# An antibody Fv against an AIG2 family protein

Our target is an AIG2 family protein from Clostridiaceae, or possibly one domain of it. The site takes in its N-terminus, several strands bearing nonpolar side chains, and a rim of charged residues.

Here is the target sequence: MTECIFVYGSLMDGFFNYDKYLKGKVLTSKKVKTTGKLFHMKKEGYPALLKGDDVVYGELITIKDFENNLKAMDAMEGFLGENNPDNEYNRMLIDVQLLDTDKLNNSSSIHHETIKAYAYMYNYNETKVNKDNLVYIKHGDWRKYMNT

And here is the starting Fv: VH: DVQLQESGPSLVKPSQTLSLTCSVTGDSITSRLQSWIRKFPGNRLEYMGYVLTSVIRNYNPSLKSRISITRDTSKNQYYLDLNSVTTEDTATYYCANLLRLYWGQGTLVTVSA VL: DIVLTQSPATLSVTPGNSVSLSCRASQSISSDLHWYQQKSHESPRLLIKYATTLESGIPSRFSGSGSGTDFTLSINSVETEDFGMYFCQQLRSMPLTFGGGTKLEIK

Every structure and outcome here is computed rather than measured, and rests on how a predicted interface is rated. H: and L: mark the antibody's heavy and light chains, target residues carry no prefix, and numbering is sequential along each chain.

At the outset, CDR-H1 lies along M1, T2 and E3. CDR-H2 covers C4, T62, L98 and I115 and hydrogen bonds to E113. From CDR-H3, H:N97 and H:R100 converge on E3, while the light chain meets L27, K64 and D65. Each step modifies the best design so far, the current lead, and is compared with it.

## The heavy chain around the target's N-terminus

We begin with H:L52→F/H:L99→P/L:Y50→W, which is strongly disfavored by the calculation. In the starting design both leucines rest against T62, and L:Y50 hydrogen bonds to the backbone of D65. The variant cannot be placed reliably on the target. Larger rings may crowd the interface and proline may distort CDR-H3, but we cannot separate these effects.

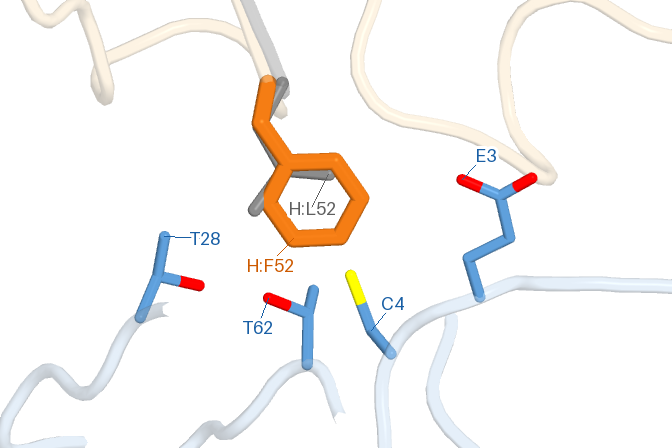
H:L52→F is laid onto the earlier pose near E3, C4, T28 and T62, with the old side chain gray, the new one orange and target residues blue. In every panel, a dashed line is a polar contact in that particular model; only those that persist from model to model count as bonds in the text.

Step 2 is a single change, H:R32→V. The calculation strongly favors it, and it becomes the current lead. Valine gives up arginine's hydrogen bond to the M1 backbone but still touches M1 and E3. Around it, H:D27 now meets M1, and H:S28 and H:T30 form backbone-to-backbone hydrogen bonds with that residue. A compact, branched, nonpolar side chain seems to let the loop settle against the N-terminus, outweighing contacts lost at L27, I110 and K64.

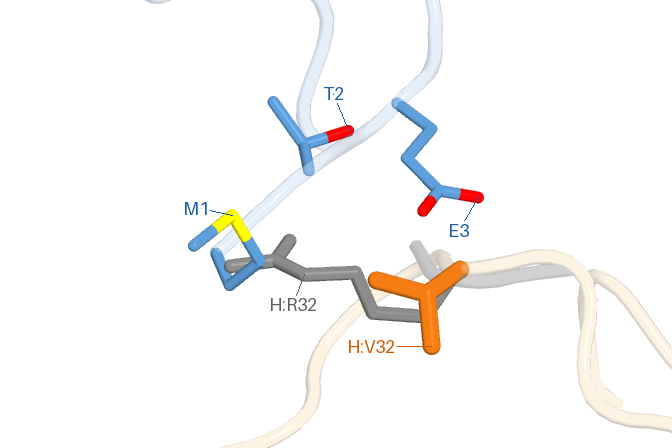
H:R32→V is shown beside M1, T2 and E3.

Step 3, H:T53→L/H:V55→N/H:R100→D, is heavily disfavored. In the lead, H:T53 hydrogen bonds to E113, H:V55 lies against L98 and H111, and H:R100 forms a salt bridge with E3. No dependable pose emerges. Plausibly, aspartate repels E3, and leucine has no hydroxyl to offer E113.

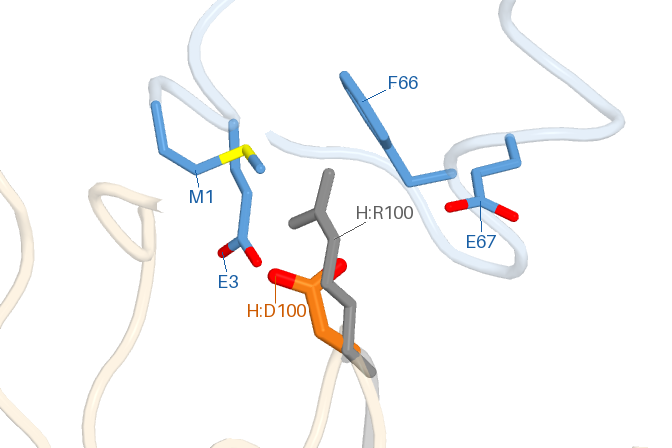
H:R100→D is overlaid on the earlier pose among M1, E3, F66 and E67.

Next comes H:L99→Y/H:R100→F/L:L91→D, disfavored by a wide margin. Tyrosine keeps leucine's contact with L27 but not with E3, and phenylalanine finds no lasting partner where arginine had a salt bridge. H:N97 loses its hydrogen bond to E3 as well. L:D91 trades L27 for K64, which apparently cannot make up for the losses around E3.

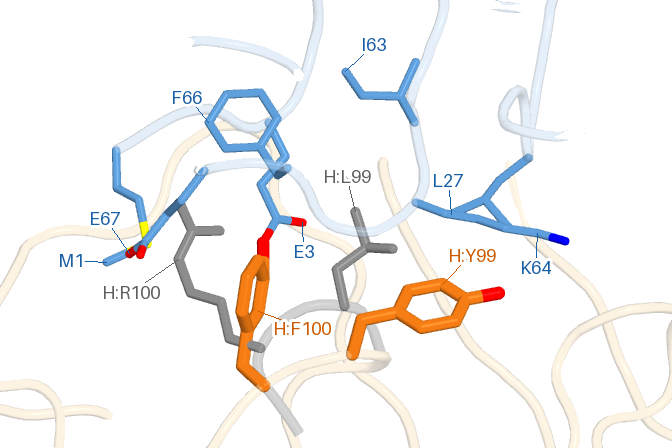
H:L99→Y/H:R100→F appears with M1, E3, L27, F66 and neighboring target residues.

In step 5, the calculation strongly disfavors H:S31→G/H:V32→M/L:S31→N. Both heavy-chain positions stay with E3 but let go of M1, which also loses H:D27 and its backbone pairing with H:S28 and H:T30. The light-chain position has no persistent contact before or after. Flexible glycine and the longer methionine may together unsettle CDR-H1.

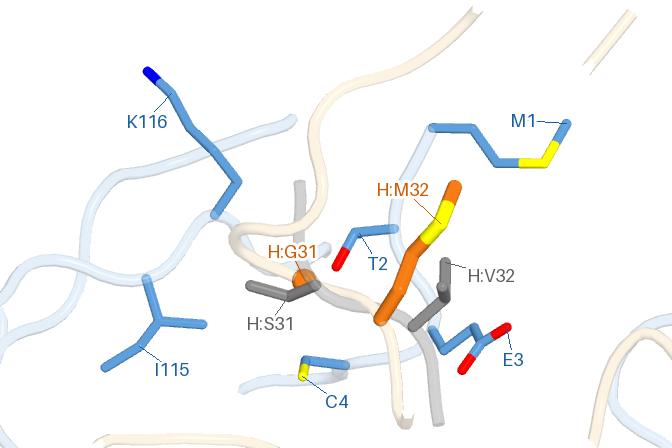
H:S31→G/H:V32→M is drawn with M1 through C4, I115 and K116.

Step 6 brings H:V32→S/H:T53→S/L:R92→E, and it too is sharply disfavored. L:E92 turns a like-charge encounter with K64 into a salt bridge. However, H:S32 leaves M1 and only grazes E3, H:S53 loses the hydrogen bond to E113, and H:S28 and H:T30 release M1. A new charge pair need not rescue a design that gives up contacts elsewhere.

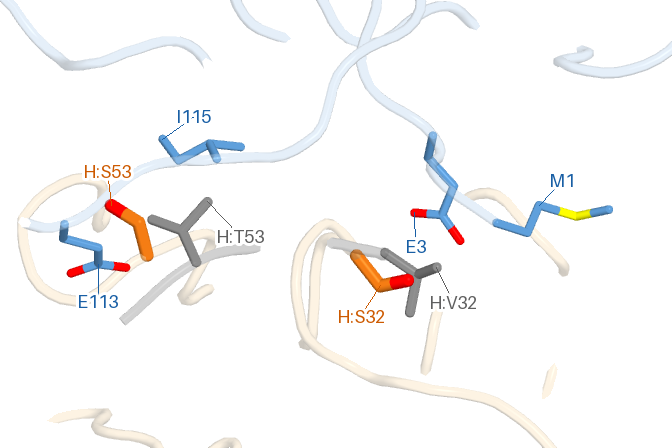
H:V32→S/H:T53→S is seen alongside M1, E3, E113 and I115.

## The strand surface and the neighborhood of E3

With H:L52→Y/H:T53→N/L:L91→I, step 7 is strongly disfavored. The lead has H:L52 against C4 and T62, H:T53 at E113 and I115, and L:L91 against L27. The variant's placement is uncertain, so we can only suggest that tyrosine fits leucine's space poorly, or that asparagine misses threonine's mix of polar and nonpolar contact.

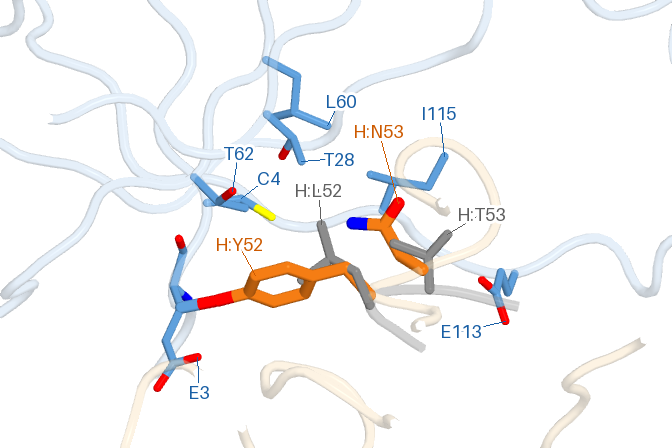
H:L52→Y/H:T53→N is shown with target residues including C4, T62, E113 and I115.

The calculation also heavily disfavors step 8, H:V32→A/H:L52→N/H:R100→K, and finds no convincing arrangement for it. Alanine offers less surface to M1 and E3, and asparagine puts a polar group where leucine covered C4 and T62. Lysine keeps the charge that paired with E3, but lacks arginine's broad hydrogen-bonding head. Any of these could contribute.

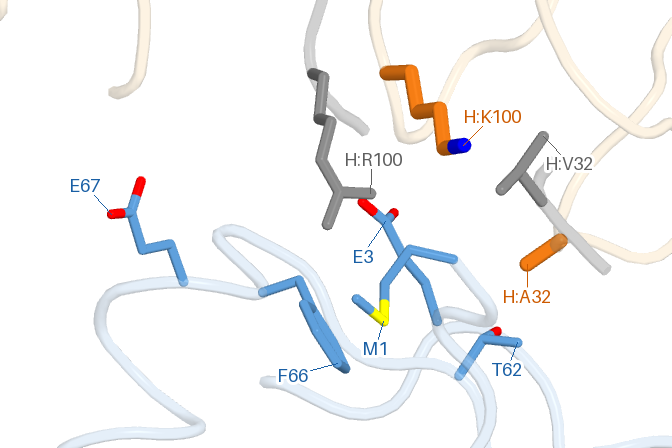
H:V32→A/H:R100→K appears with M1, E3, T62, F66 and E67.

Step 9, H:L33→G/H:Y50→N/L:L91→F, is greatly disfavored. Beforehand, H:L33 touches T62 and bonds to E3 through its backbone, H:Y50 brushes T28, and L:L91 meets L27. Afterward there is no trustworthy pose. Glycine could keep a backbone bond, but it removes the nonpolar side chain and may loosen the loop.

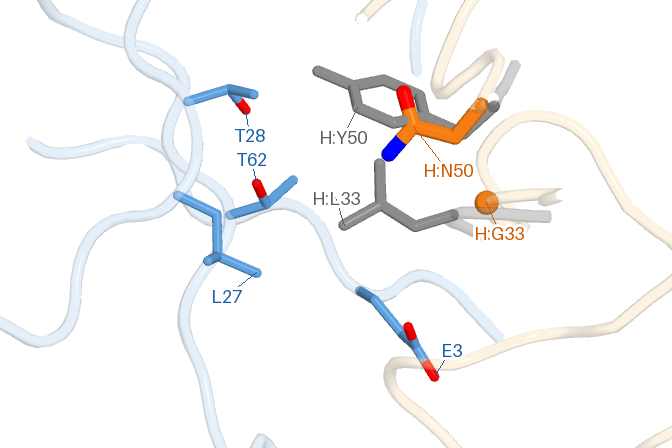
H:L33→G/H:Y50→N is drawn near E3, L27, T28 and T62.

Now take H:T53→N/H:I56→L/H:R100→Y, which the calculation strongly disfavors. These positions contact E113 and I115, K30 and L98, and M1, E3 and F66, respectively. We have no reliable new contacts to read, though neutral tyrosine cannot reproduce the salt bridge to E3, a likely cost.

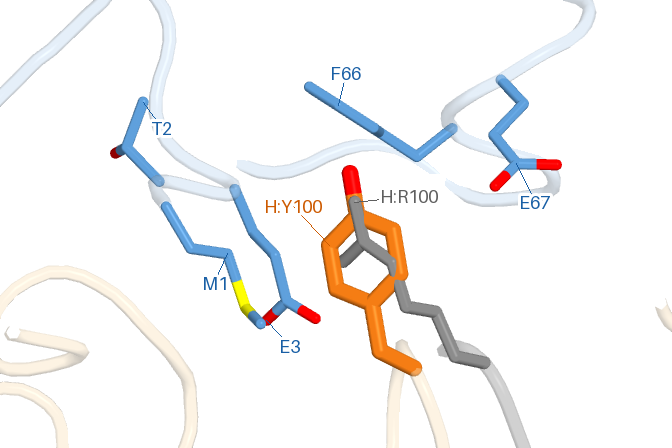
H:R100→Y is shown with M1, T2, E3, F66 and E67.

Step 11 combines H:S31→K/H:V32→R/H:L52→F and is disfavored by a large margin, with no settled pose. It puts long, positive side chains where CDR-H1 lies close to M1 and E3, and a ring where leucine meets C4 and T62. Since it reverses step 2, the arginine is a reasonable suspect, though perhaps not the only one.

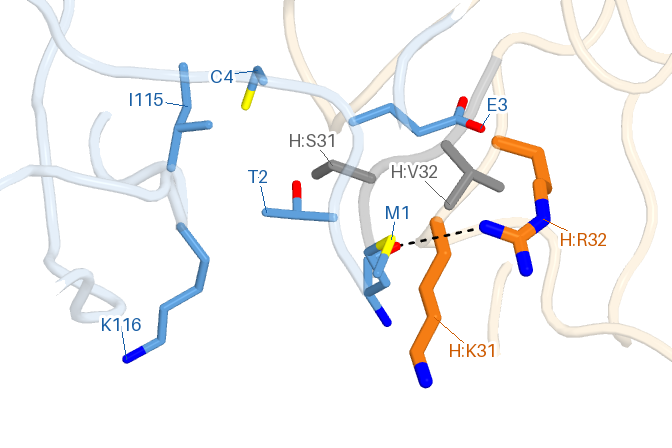
H:S31→K/H:V32→R is seen with M1 through C4, I115 and K116.

Also strongly disfavored is step 12, H:L33→S/H:S54→R/H:L99→Y. It replaces the leucines that touch T62, E3 and L27, along with a serine that bonds to E113 through both backbone and side chain. Arginine might look attractive beside a glutamate, yet it may be too long here. The predicted complex is too uncertain to tell us.

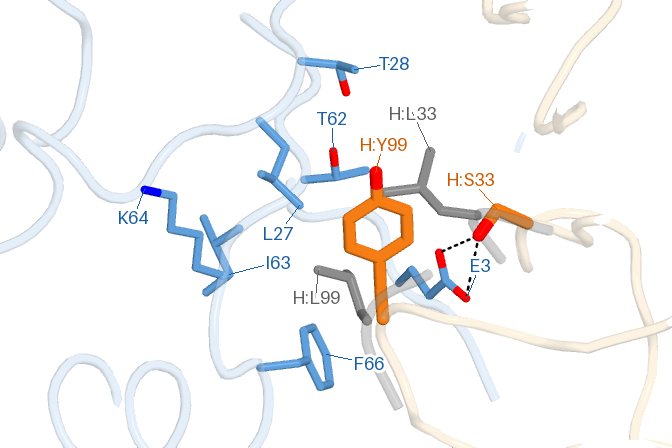
H:L33→S/H:L99→Y appears among target residues including E3, L27, T62 and I63.

## CDR-H1, CDR-H3 and the light-chain edge

Step 13, H:T30→K/H:N97→L/L:Y50→P, is disfavored, though less severely. Lysine loses threonine's hydrogen bonds to M1 and merely skims T114. Leucine cannot supply asparagine's bond to E3. Proline still touches D65, but without tyrosine's hydrogen bond or its contact with K64. Each change removes a polar interaction, so the cost may be shared.

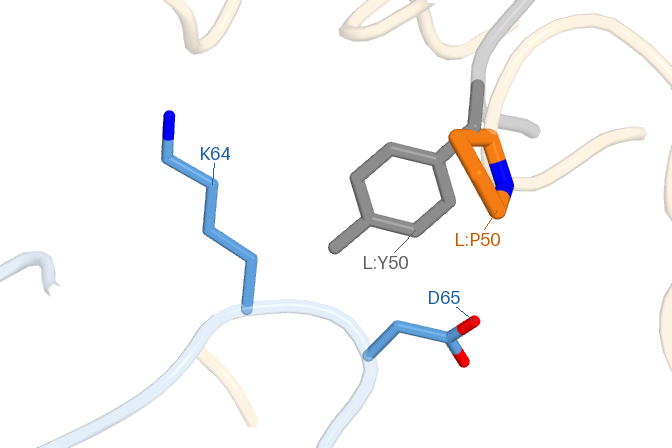
L:Y50→P is shown beside K64 and D65.

For H:I29→M/H:V55→N/H:L99→Q, the result is a design strongly disfavored by the calculation. In the lead, H:I29 has only a glancing contact with M1, H:V55 meets L98 and H111, and H:L99 meets E3 and L27. The variant has no clear placement. Putting polar amides against the target's leucines may be part of the problem.

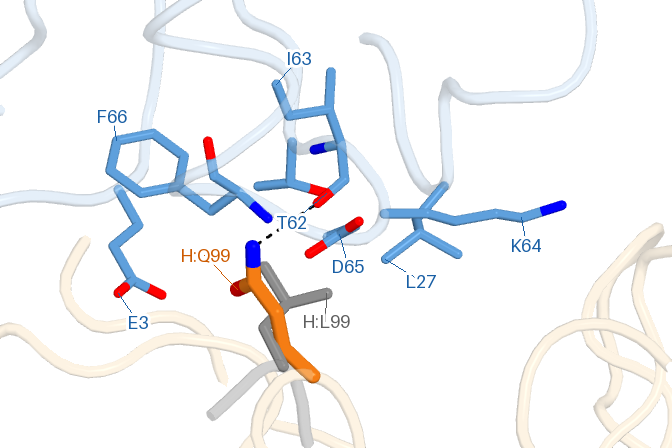
H:L99→Q is drawn with E3, L27 and T62 through F66.

Step 15, H:I29→V/H:S31→N/L:R92→K, is favored and becomes the current lead. Valine rests against M1, which isoleucine hardly reached. H:N31 keeps the backbone pairing with E3, bonds to T2 in place of M1, touches I115 and hydrogen bonds to the K116 backbone. L:K92 remains positive but no longer sits close to K64. Elsewhere, H:L99 gains I63 while H:T53 loses its bond to E113. A better-seated CDR-H1 and reduced repulsion could both help.

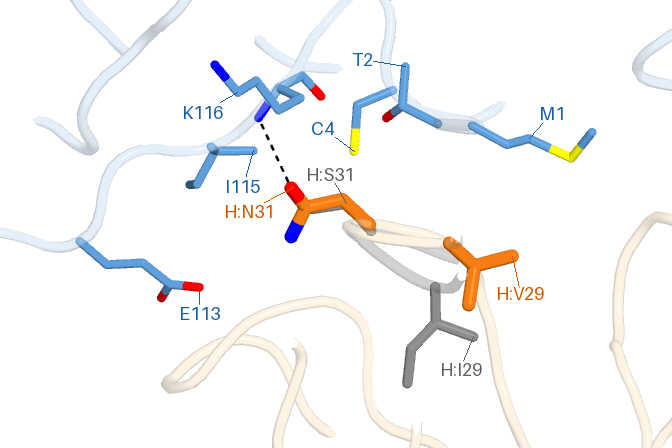
H:I29→V/H:S31→N appears with M1, T2, C4, E113, I115 and K116.

From that lead, the calculation disfavors H:L33→N/H:I56→L/L:Y50→R. Asparagine retains the backbone bond to E3 but loses T62. H:L56 keeps K30 and L98 and adds L104. L:R50 only brushes G24, K25 and D65, where tyrosine lay against K64 and bonded to D65. The losses at T62 and D65 may outweigh new hydrogen bonds from H:Y50 to T28 and from H:T53 to E113.

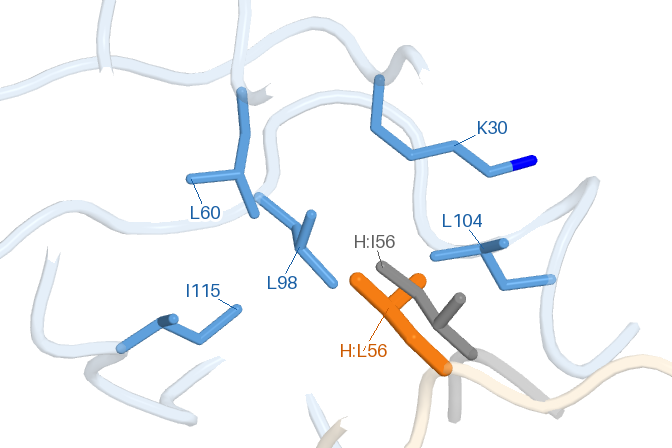
H:I56→L is shown among K30, L60, L98, L104 and I115.

Step 17, H:L33→V/L:Y50→N/L:M94→L, is favored by the calculation, and all three changes are kept. H:V33 preserves the E3 bond and the T62 contact and adds L27. L:L94 also reaches L27, where methionine had no stable contact. L:N50 gives up tyrosine's packing and bonds to the D65 side chain instead of its backbone. Meanwhile, H:L99 gains T62 and a backbone pairing with F66, and H:V2 meets M1. Fuller nonpolar coverage of L27 is a plausible explanation, although no change is tested alone.

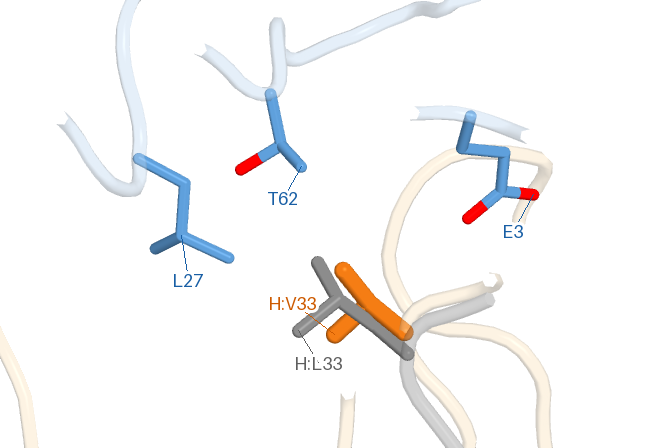
H:L33→V is seen beside E3, L27 and T62.

## The whole interface

The best design overall comes from step 17 and is strongly favored over the start, with a confidently predicted interface. It carries H:I29→V/H:S31→N/H:R32→V/H:L33→V/L:Y50→N/L:R92→K/L:M94→L.

Here is its sequence: VH: DVQLQESGPSLVKPSQTLSLTCSVTGDSVTNVVQSWIRKFPGNRLEYMGYVLTSVIRNYNPSLKSRISITRDTSKNQYYLDLNSVTTEDTATYYCANLLRLYWGQGTLVTVSA VL: DIVLTQSPATLSVTPGNSVSLSCRASQSISSDLHWYQQKSHESPRLLIKNATTLESGIPSRFSGSGSGTDFTLSINSVETEDFGMYFCQQLKSLPLTFGGGTKLEIK

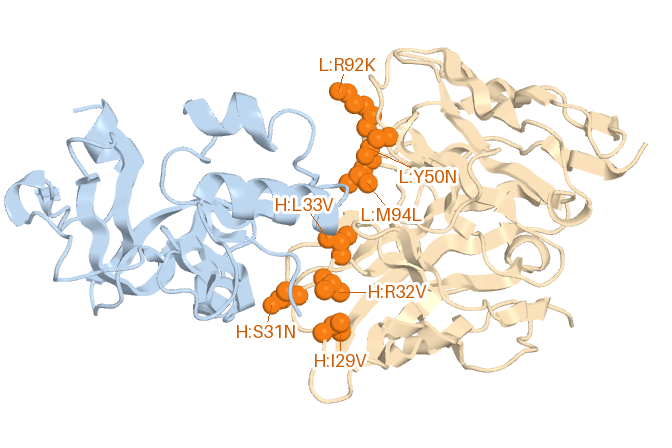
The final complex shows the target in pale blue, the binder in pale orange and the side chains that differ from the start as orange spheres.

So what does this target want from a binder? The predictions favor, above all, a CDR-H1 whose backbone pairs with M1 through E3. Compact, branched H:V32 has the clearest support, because it is the only change tested alone. The evidence for valines at H:29 and H:33, and for an asparagine at H:31 reaching toward K116, comes from combinations.

The favored designs also keep polar partners for the target's charges: H:N97 and positive H:R100 at E3, H:S54 and H:R71 at E113, acidic L:D32 at K64, and a neutral hydrogen-bonding side chain at L:50 for D65. Between them, the predictions favor medium-sized aliphatic residues, with H:L52 over C4 and T62, and H:V33, H:L99 and L:L94 around L27.

What to avoid is less certain, since those changes come in groups. The predictions lean against long or very small side chains at H:32, aromatic or polar replacements at H:52 and H:99, glycine or polar residues at H:33, and giving up the arginine that H:100 presents to E3.